An exposed set of β-strands poses a mixed chemical problem for a binder. Where nonpolar side chains lie among charged and polar ones, covering the former tends to strip water from the latter, and that cost has to be repaid. The site considered here is such a surface, together with its adjoining loops, on a DUF2442 domain-containing protein from Bacteroidota. The binder is a nanobody of 121 residues, numbered sequentially along the chain rather than by an antibody scheme.

Target sequence: MKFTETILDDEVKPVKVVKAELLSDFKIFLIFDDSHQQIVDFYDFLRFSKHESTRKFLNPALFQNFSIVNGNLNWNDYEMCFPIWDLYIGNIVK

Starting nanobody sequence: EVQLVESGGGLVQPGGSLRLSCAASGSLSNIIFKAWYRQAPGKGRELVAGIFSSGDLVYADSVKGRFTISRDNAKNTLYLQMNSLRPEDTAVYYCAFLELLDDYGDQYEYWGQGTLVTVSS

Predicted structure:
């Protein structure tokens, strides 16, 4: 699969999350509209963040209140969200 | 349309086993995911186990190694074998099928009525 400049034109459909389910305190199972599945673990991203608005989601009660908005994961009206390709490949830790 | 009917719930002691069944009636096209969910009193509904049309499986971490999802496509039946049951497994268990309706990501979820599992001494 090539990941160069063939992204995005009139025929490329953006992927969308169609299902998101919590598997554990910080692990979410995702299904995309092309039937792709991914499991994303958010724990390391959360605990290494220096931002208070992100670290607060180390509280499982806050983390579990995600939703799907415009085909992507969302917490508290975009207070925390991720590029959809990072979710798709399961690589949100930077 | 598709109708889902769960059975096999009941009262069981800790450490016991139950097998849930979900009978589907009707003809299904483009069902991409079949799953068991559960809802404990005062809690939200959570995924327990799922099986993709490809055969790939997913389990909640809390049930991994204890529960086994399986299917019998000839009978249109989804199963959940629950072993080593714990009081925290007490919940209403729901069967759900996810259908993709078209190429634009429109979807429909079929849900059963639920079957109660109680794990208590």
């Amino acid at each position: 699969m090539k990941f160069t400049e063939t992204i995005l034109d009139d025929e490329v459909k953006p992927v969308k999350v169609v299902k998101a389910e919590l598997l554990s305190d910080f692990k979410i199972f995702l299904i995309f509209d092309d039937s792709h599945q991914q499991i994303v673990d958010f724990y390391d991203f959360l605990r290494f963040s220096k931002h208070e608005s992100t670290r607060k989601f180390l509280n499982p009660a806050l983390f579990q209140n995600f939703s799907i908005v415009n085909g992507n994961l969302n917490w508290n009206d975009y207070e925390m969200c991720f590029p959809i390709w990072d979710l798709y490949i399961g690589n949100i830790v930077k | 349309e598709v109708q889902l009917v769960e059975s096999g719930g009941g009262l069981v002691q800790p450490g016991g086993s139950l097998r849930l069944s979900c009978a589907a009636s009707g003809s299904l096209s483009n069902i991409i995911f079949k799953a068991w969910y559960r809802q404990a009193p005062g809690k939200g509904r959570e995924l327990v186990a799922g099986i993709f049309s490809s055969g790939d499986l997913v389990y909640a971490d809390s049930v991994k190694g204890r529960f086994t999802i399986s299917r019998d496509n000839a009978k249109n039946t989804l199963y959940l074998q629950m072993n080593s049951l714990r009081p925290e497994d007490t919940a209403v268990y729901y069967c759900a099928f996810l259908e993709l309706l078209d190429d634009y990501g429109d979807q429909y979820e079929y849900w059963g009525q639920g079957t109660l599992v109680t794990v208590s001494s």

All structures and binding effects are evaluated by a computational model, and none is measured. Each candidate is made from, and compared with, the parent sequence, meaning the best design up to that point. The first parent is the starting nanobody, which the model cannot place on the target with confidence.

The first candidate changes V to S at position 58, in the binder's CDR2, and is predicted to lose affinity. Serine replaces a branched hydrocarbon with a small hydroxyl-bearing side chain. Neither parent nor variant has a reliable binding geometry, so the decline cannot be traced to a particular contact. V58 is retained.

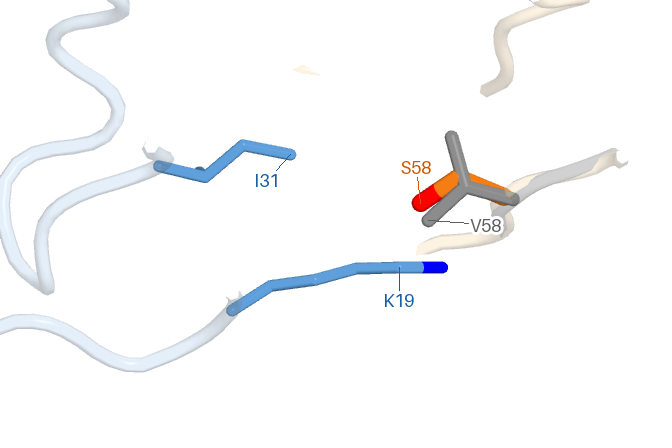
V to S at position 58 near target K19 and I31, with the old binder laid onto the new pose; in the close-ups the old side chain is gray, the new one orange and the target's residues blue. Here and below, any dashes link polar atoms that lie close in one sampled model; the discussion ignores those that don't recur across predictions.

The binder bearing V to G at position 58 underperforms the parent sequence in the model. Glycine removes the side chain and gives the backbone more freedom, either of which could be costly. The placement on the target remains uncertain, however, and the substitution is dropped.

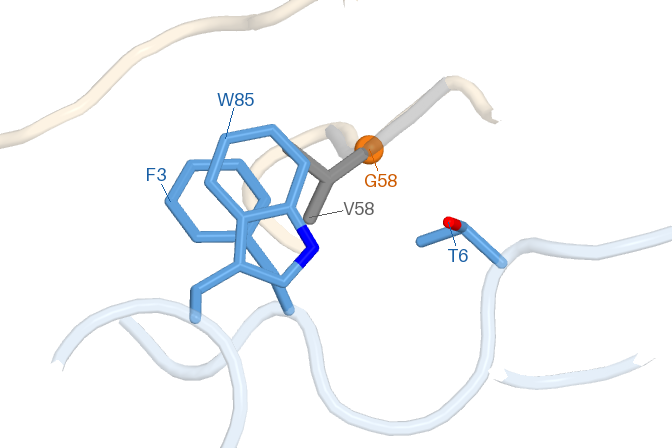
V to G at position 58, with the old binder laid onto the new pose and target F3, T6 and W85 drawn.

If the binder is given V to R at position 58, it is expected to bind the target less well. Arginine is long and positively charged, and no dependable partner for it emerges. Small, absent and charged side chains have now all fared worse than valine, which suggests a preference for nonpolar bulk here, although no trustworthy structure supports that reading.

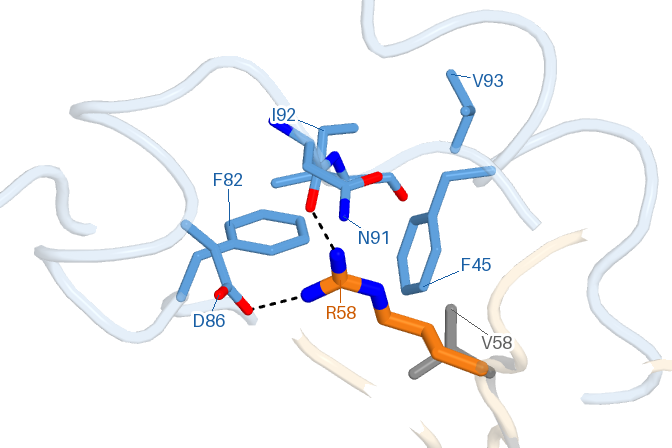
V to R at position 58, with the old binder laid onto the new pose, among target residues including F45, F82 and D86.

Within the binder, changing F to H at position 52 in CDR2 and G to N at position 105 in CDR3 decreases the predicted affinity. The first substitution makes a ring smaller and more polar, and the second adds an amide at a flexible loop position. The complex is still unresolved and the two effects cannot be separated, so both original residues stay.

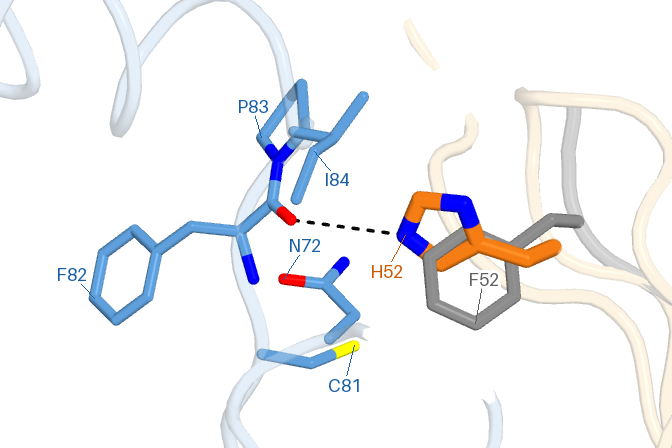
F to H at position 52, with the old binder laid onto the new pose, near target residues including F82, P83 and I84.

Taken alone, F to Y at position 52 amounts to a predicted downgrade to binding. Tyrosine keeps the aromatic ring and adds a hydroxyl, which needs water or a hydrogen-bonding partner. With no settled pose before or after, contacts offer no explanation, and F52 remains.

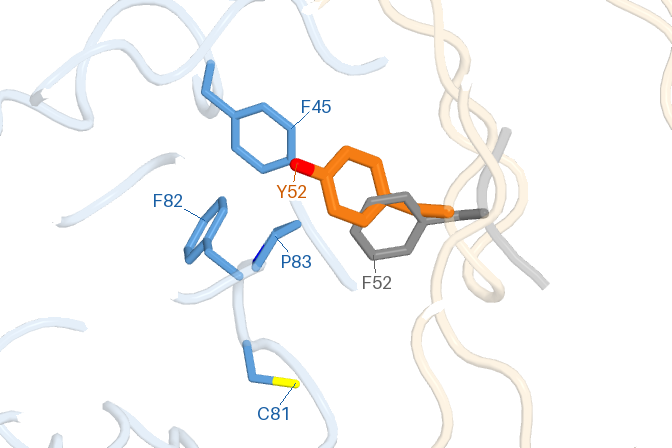
F to Y at position 52, with the old binder laid onto the new pose and target F45, C81, F82 and P83 drawn.

With F to L at position 33 in CDR1 and Y to F at position 104 in CDR3, binding is expected to be reduced. The pair takes an aromatic ring from one loop and a hydroxyl from the other. Either could be responsible, since the model again finds no convincing arrangement of the two proteins. Neither is kept.

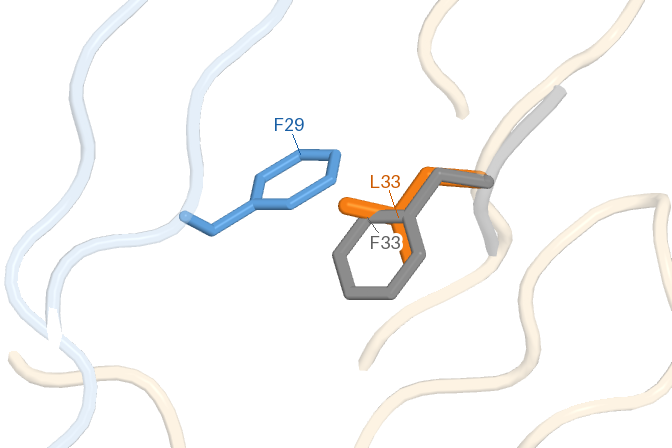
F to L at position 33, with the old binder laid onto the new pose and target F29 drawn.

The variant with L to D at position 100 loses affinity in the computation. This CDR3 substitution exchanges a hydrocarbon for a carboxylate, which is expensive to remove from water without a compensating partner. That is a possible cause only, because the binder still lacks a defined position. The parent keeps L100.

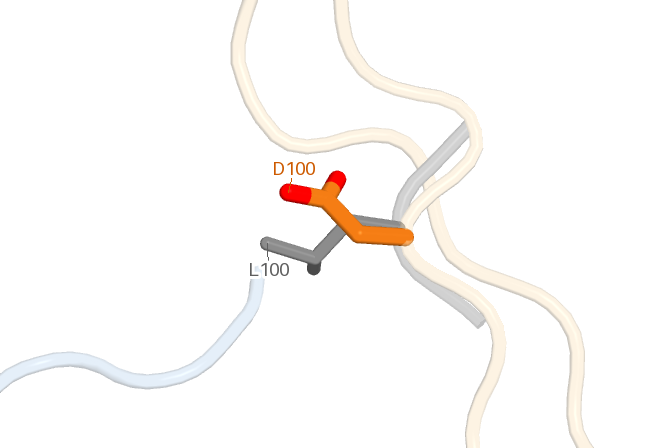
L to D at position 100, with the old binder laid onto the new pose and no target residue close enough to be drawn.

A binder carrying the opposite exchange in CDR2, D to L at position 56, is predicted to underperform the parent sequence. The added nonpolar surface does not yield a credible complex, so hydrophobicity alone appears insufficient. Any role of the aspartate is hidden at this stage, and D56 is retained.

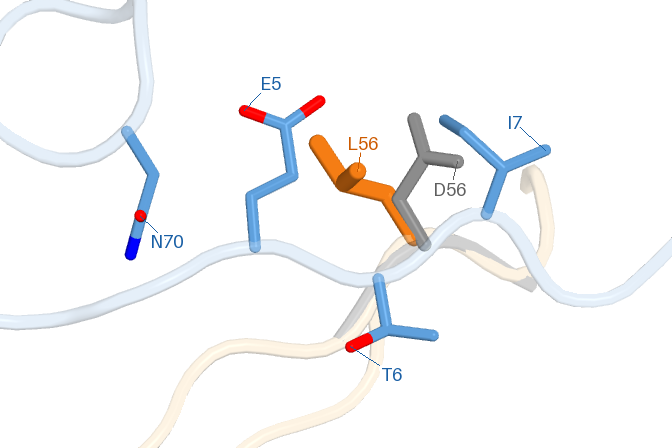
D to L at position 56, with the old binder laid onto the new pose and target E5, T6, I7 and N70 drawn.

Given I to R at position 32, the binder is predicted to bind more weakly. The substitution puts a flexible cation in place of a branched nonpolar residue in CDR1. Both complexes are too uncertain to distinguish an effect on the interface from one on the loop itself. The starting sequence remains the parent.

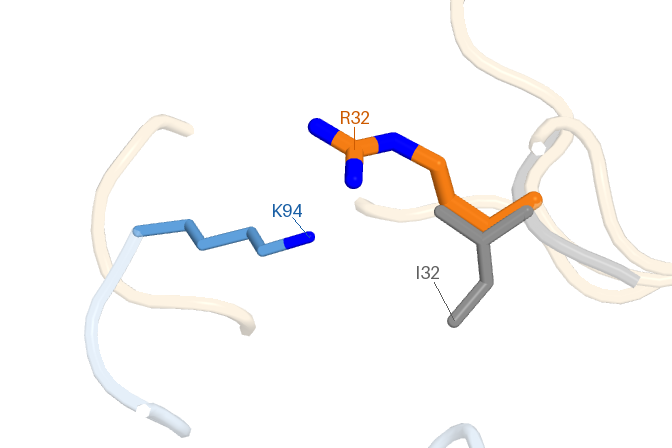
I to R at position 32, with the old binder laid onto the new pose and target K94 drawn.

In the same loop, changing F to Y at position 33 increases the binder's computed affinity. A well-defined pose now appears, with Y33 resting against target F29 and I31, an aromatic and a branched aliphatic residue that offer a natural seat for a ring. Binder F52 lies against the same pair and target Q37, while binder E109 forms a salt bridge with target K19. No hydrogen bond is seen for the new hydroxyl, so the contacts do not explain why tyrosine succeeds where phenylalanine had not. This candidate becomes the parent sequence.

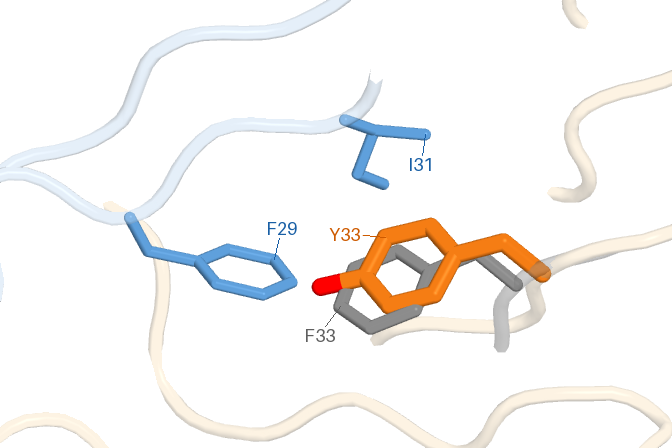
F to Y at position 33, with target F29 and I31.

On this background, F to M at position 52 can be regarded as a downgrade to modelled binding. Whereas F52 touches target F29, I31 and Q37, M52 keeps F29 and I31, leaves Q37 and meets K19 and E21, with the binder in a different pose. Methionine is nonpolar but unbranched and flexible, and it may fix the orientation less well than the ring does. The parent is unchanged.

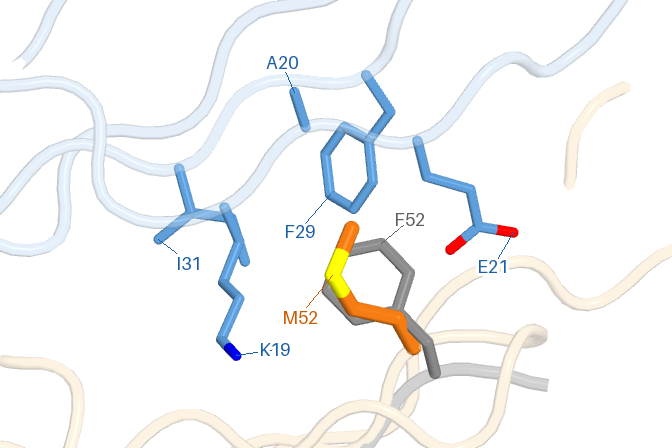
F to M at position 52, with the old binder laid onto the new pose, among target residues including K19, E21, F29 and I31.

With F to M at position 52 and E to D at position 109 applied together, predicted binding is sharply reduced. The model no longer places the binder reliably, so neither the packing at position 52 nor the salt bridge from CDR3 to target K19 can be recognized. Methionine alone gives a milder loss, suggesting that the shorter acid adds to the damage in this combination. Both substitutions are discarded.

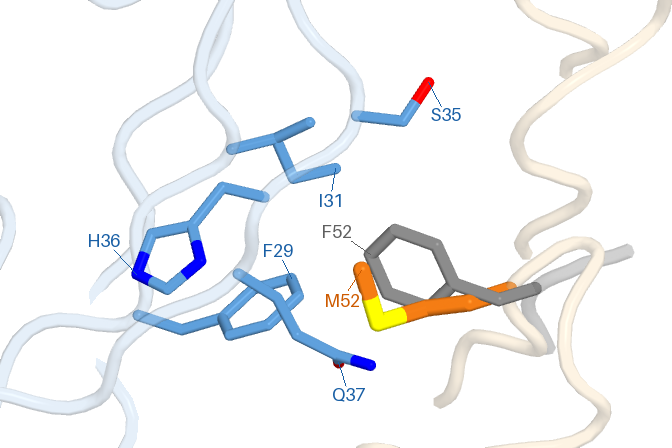
F to M at position 52, with the variant laid onto the earlier design's pose, near target residues including F29, I31 and Q37.

The variant with F to L at position 52 is predicted to gain affinity. L52 keeps the contacts with target F29 and Q37 but loses the one with I31. New interactions form in CDR3, where binder L98 lies along target K19, L100 meets target V18, and Y104 makes a backbone hydrogen bond to target K16. Leucine is more compact than phenylalanine and less flexible than methionine, so it plausibly preserves the nonpolar fit while letting CDR3 settle closer. The new parent sequence carries Y33 and L52.

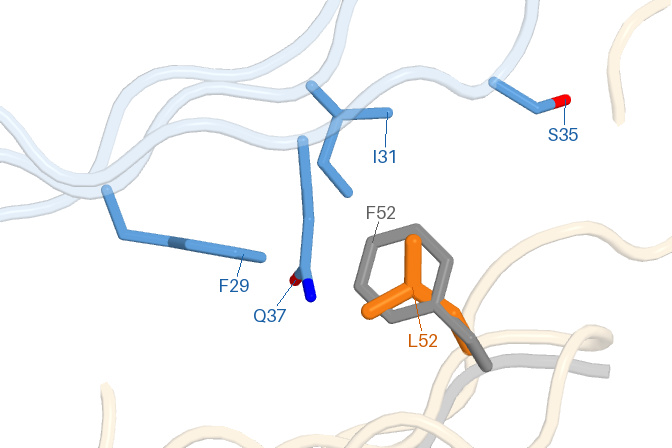
F to L at position 52, with target F29, I31, S35 and Q37.

The binder bearing Y to F at position 33 and E to D at position 109 outperforms this parent in the model. F33, the original residue, covers target F29 and I31 as tyrosine does, and D109 keeps the salt bridge to target K19 with a shorter side chain. Binder Q107 loses its hydrogen bond to the backbone of target V18. These contacts do not account for the gain, and neither substitution can be credited alone. The result does show that the hydroxyl at position 33 is dispensable here, and that D109 fares differently in this setting than alongside Y33 and M52. Both substitutions are carried forward.

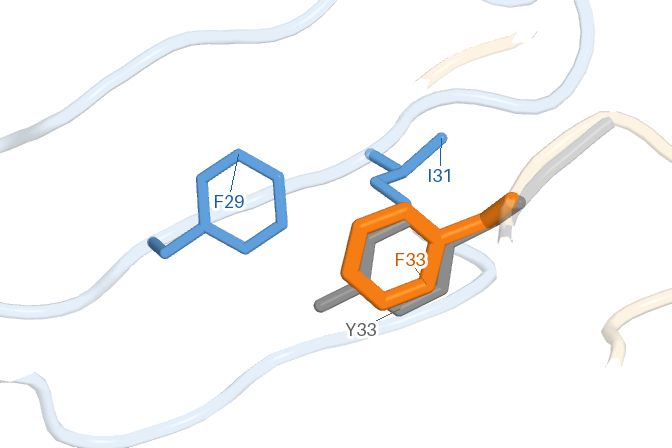
Y to F at position 33, with target F29 and I31.

If the binder is given L to Q at position 52 and V to I at position 58, it is expected to bind far worse. In the parent, L52 sits against target F29, Q37 and, once more, I31, while V58 touches target L23 and F29. The variant has no dependable pose. A polar amide may be poorly tolerated on this nonpolar patch, or the larger isoleucine may crowd it, and the paired change cannot distinguish the two. L52 and V58 stay.

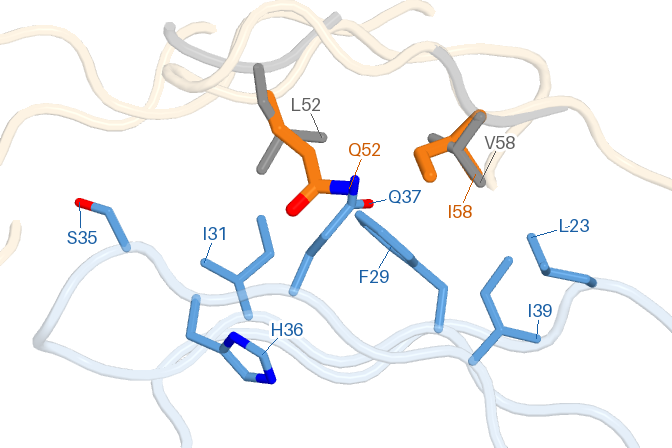
L to Q at position 52 and V to I at position 58, with the variant laid onto the earlier design's pose, near target residues including L23, F29, I31 and Q37.

Within CDR3, changing Y to P at position 108 greatly decreases the predicted affinity. Neither residue makes a persistent contact with the target, yet the pose shifts and binder L98 no longer lies against target K19. Proline restricts the backbone and removes its amide hydrogen, as well as the aromatic ring, so the likely cause is a change in the loop's shape that misplaces other residues. Y108 is retained.

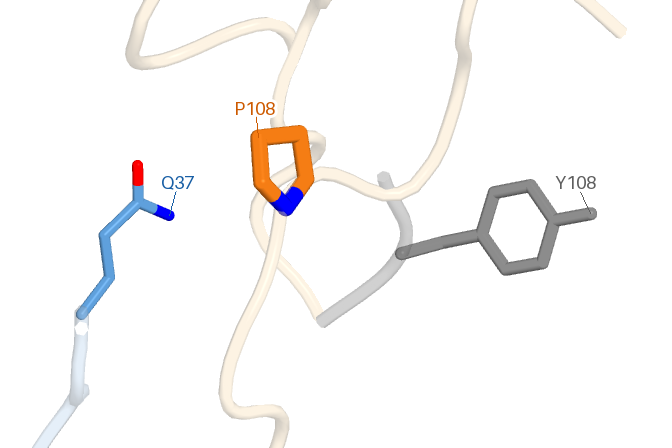
Y to P at position 108, with the old binder laid onto the new pose and target Q37 drawn.

The best design overall combines F33, L52 and D109. Because position 33 has reverted, it differs from the start only by F to L at position 52 and E to D at position 109. Its predicted binding is far better than that of the starting nanobody, and its interface is modelled with confidence.

Final nanobody sequence: EVQLVESGGGLVQPGGSLRLSCAASGSLSNIIFKAWYRQAPGKGRELVAGILSSGDLVYADSVKGRFTISRDNAKNTLYLQMNSLRPEDTAVYYCAFLELLDDYGDQYDYWGQGTLVTVSS

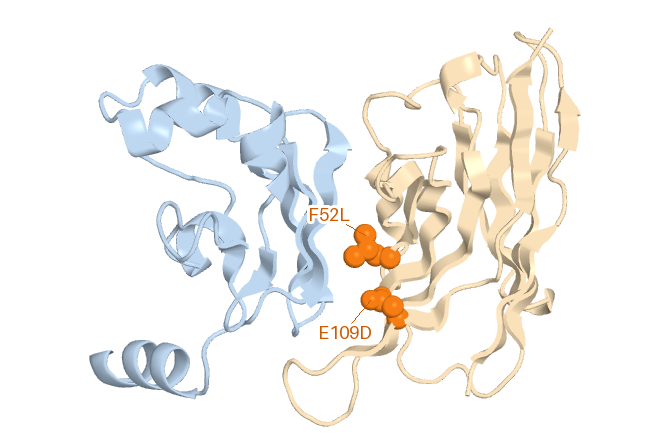
The whole final complex, with the target in pale blue, the binder in pale orange and the side chains that differ from the start as orange spheres.

The predictions favor a binder that covers the target's nonpolar strand residues and pairs with the polar groups around them. At the center, target F29 and I31 take an aromatic ring at binder position 33 and a compact, branched hydrocarbon at position 52, with binder V58 extending the cover to target L23. CDR3 supplies L98 against target K19, L100 against target V18 and D33, Q107 against V18, and an acid at position 109 to pair with K19. Binder D56 hydrogen-bonds to target Q37. The framework also takes part, although no candidate tests it: binder Y37 hydrogen-bonds to target E21, L47 rests against the same residue, and D61 makes hydrogen bonds to the backbone of target L23 and to S24, as well as a salt bridge to K27.

The predictions disfavor methionine at position 52, glutamine there combined with isoleucine at 58, and proline at 108, where a residue with no steady target contact still appears to shape the interface. More tentatively, since those comparisons lack a reliable pose, they argue against polar rings at 52, charge at 32 or 100, leucine at 56, and serine, glycine or arginine at 58. The modelled preferences at positions 33 and 109 depend on the rest of the sequence, so these residues are best chosen together with the one at position 52.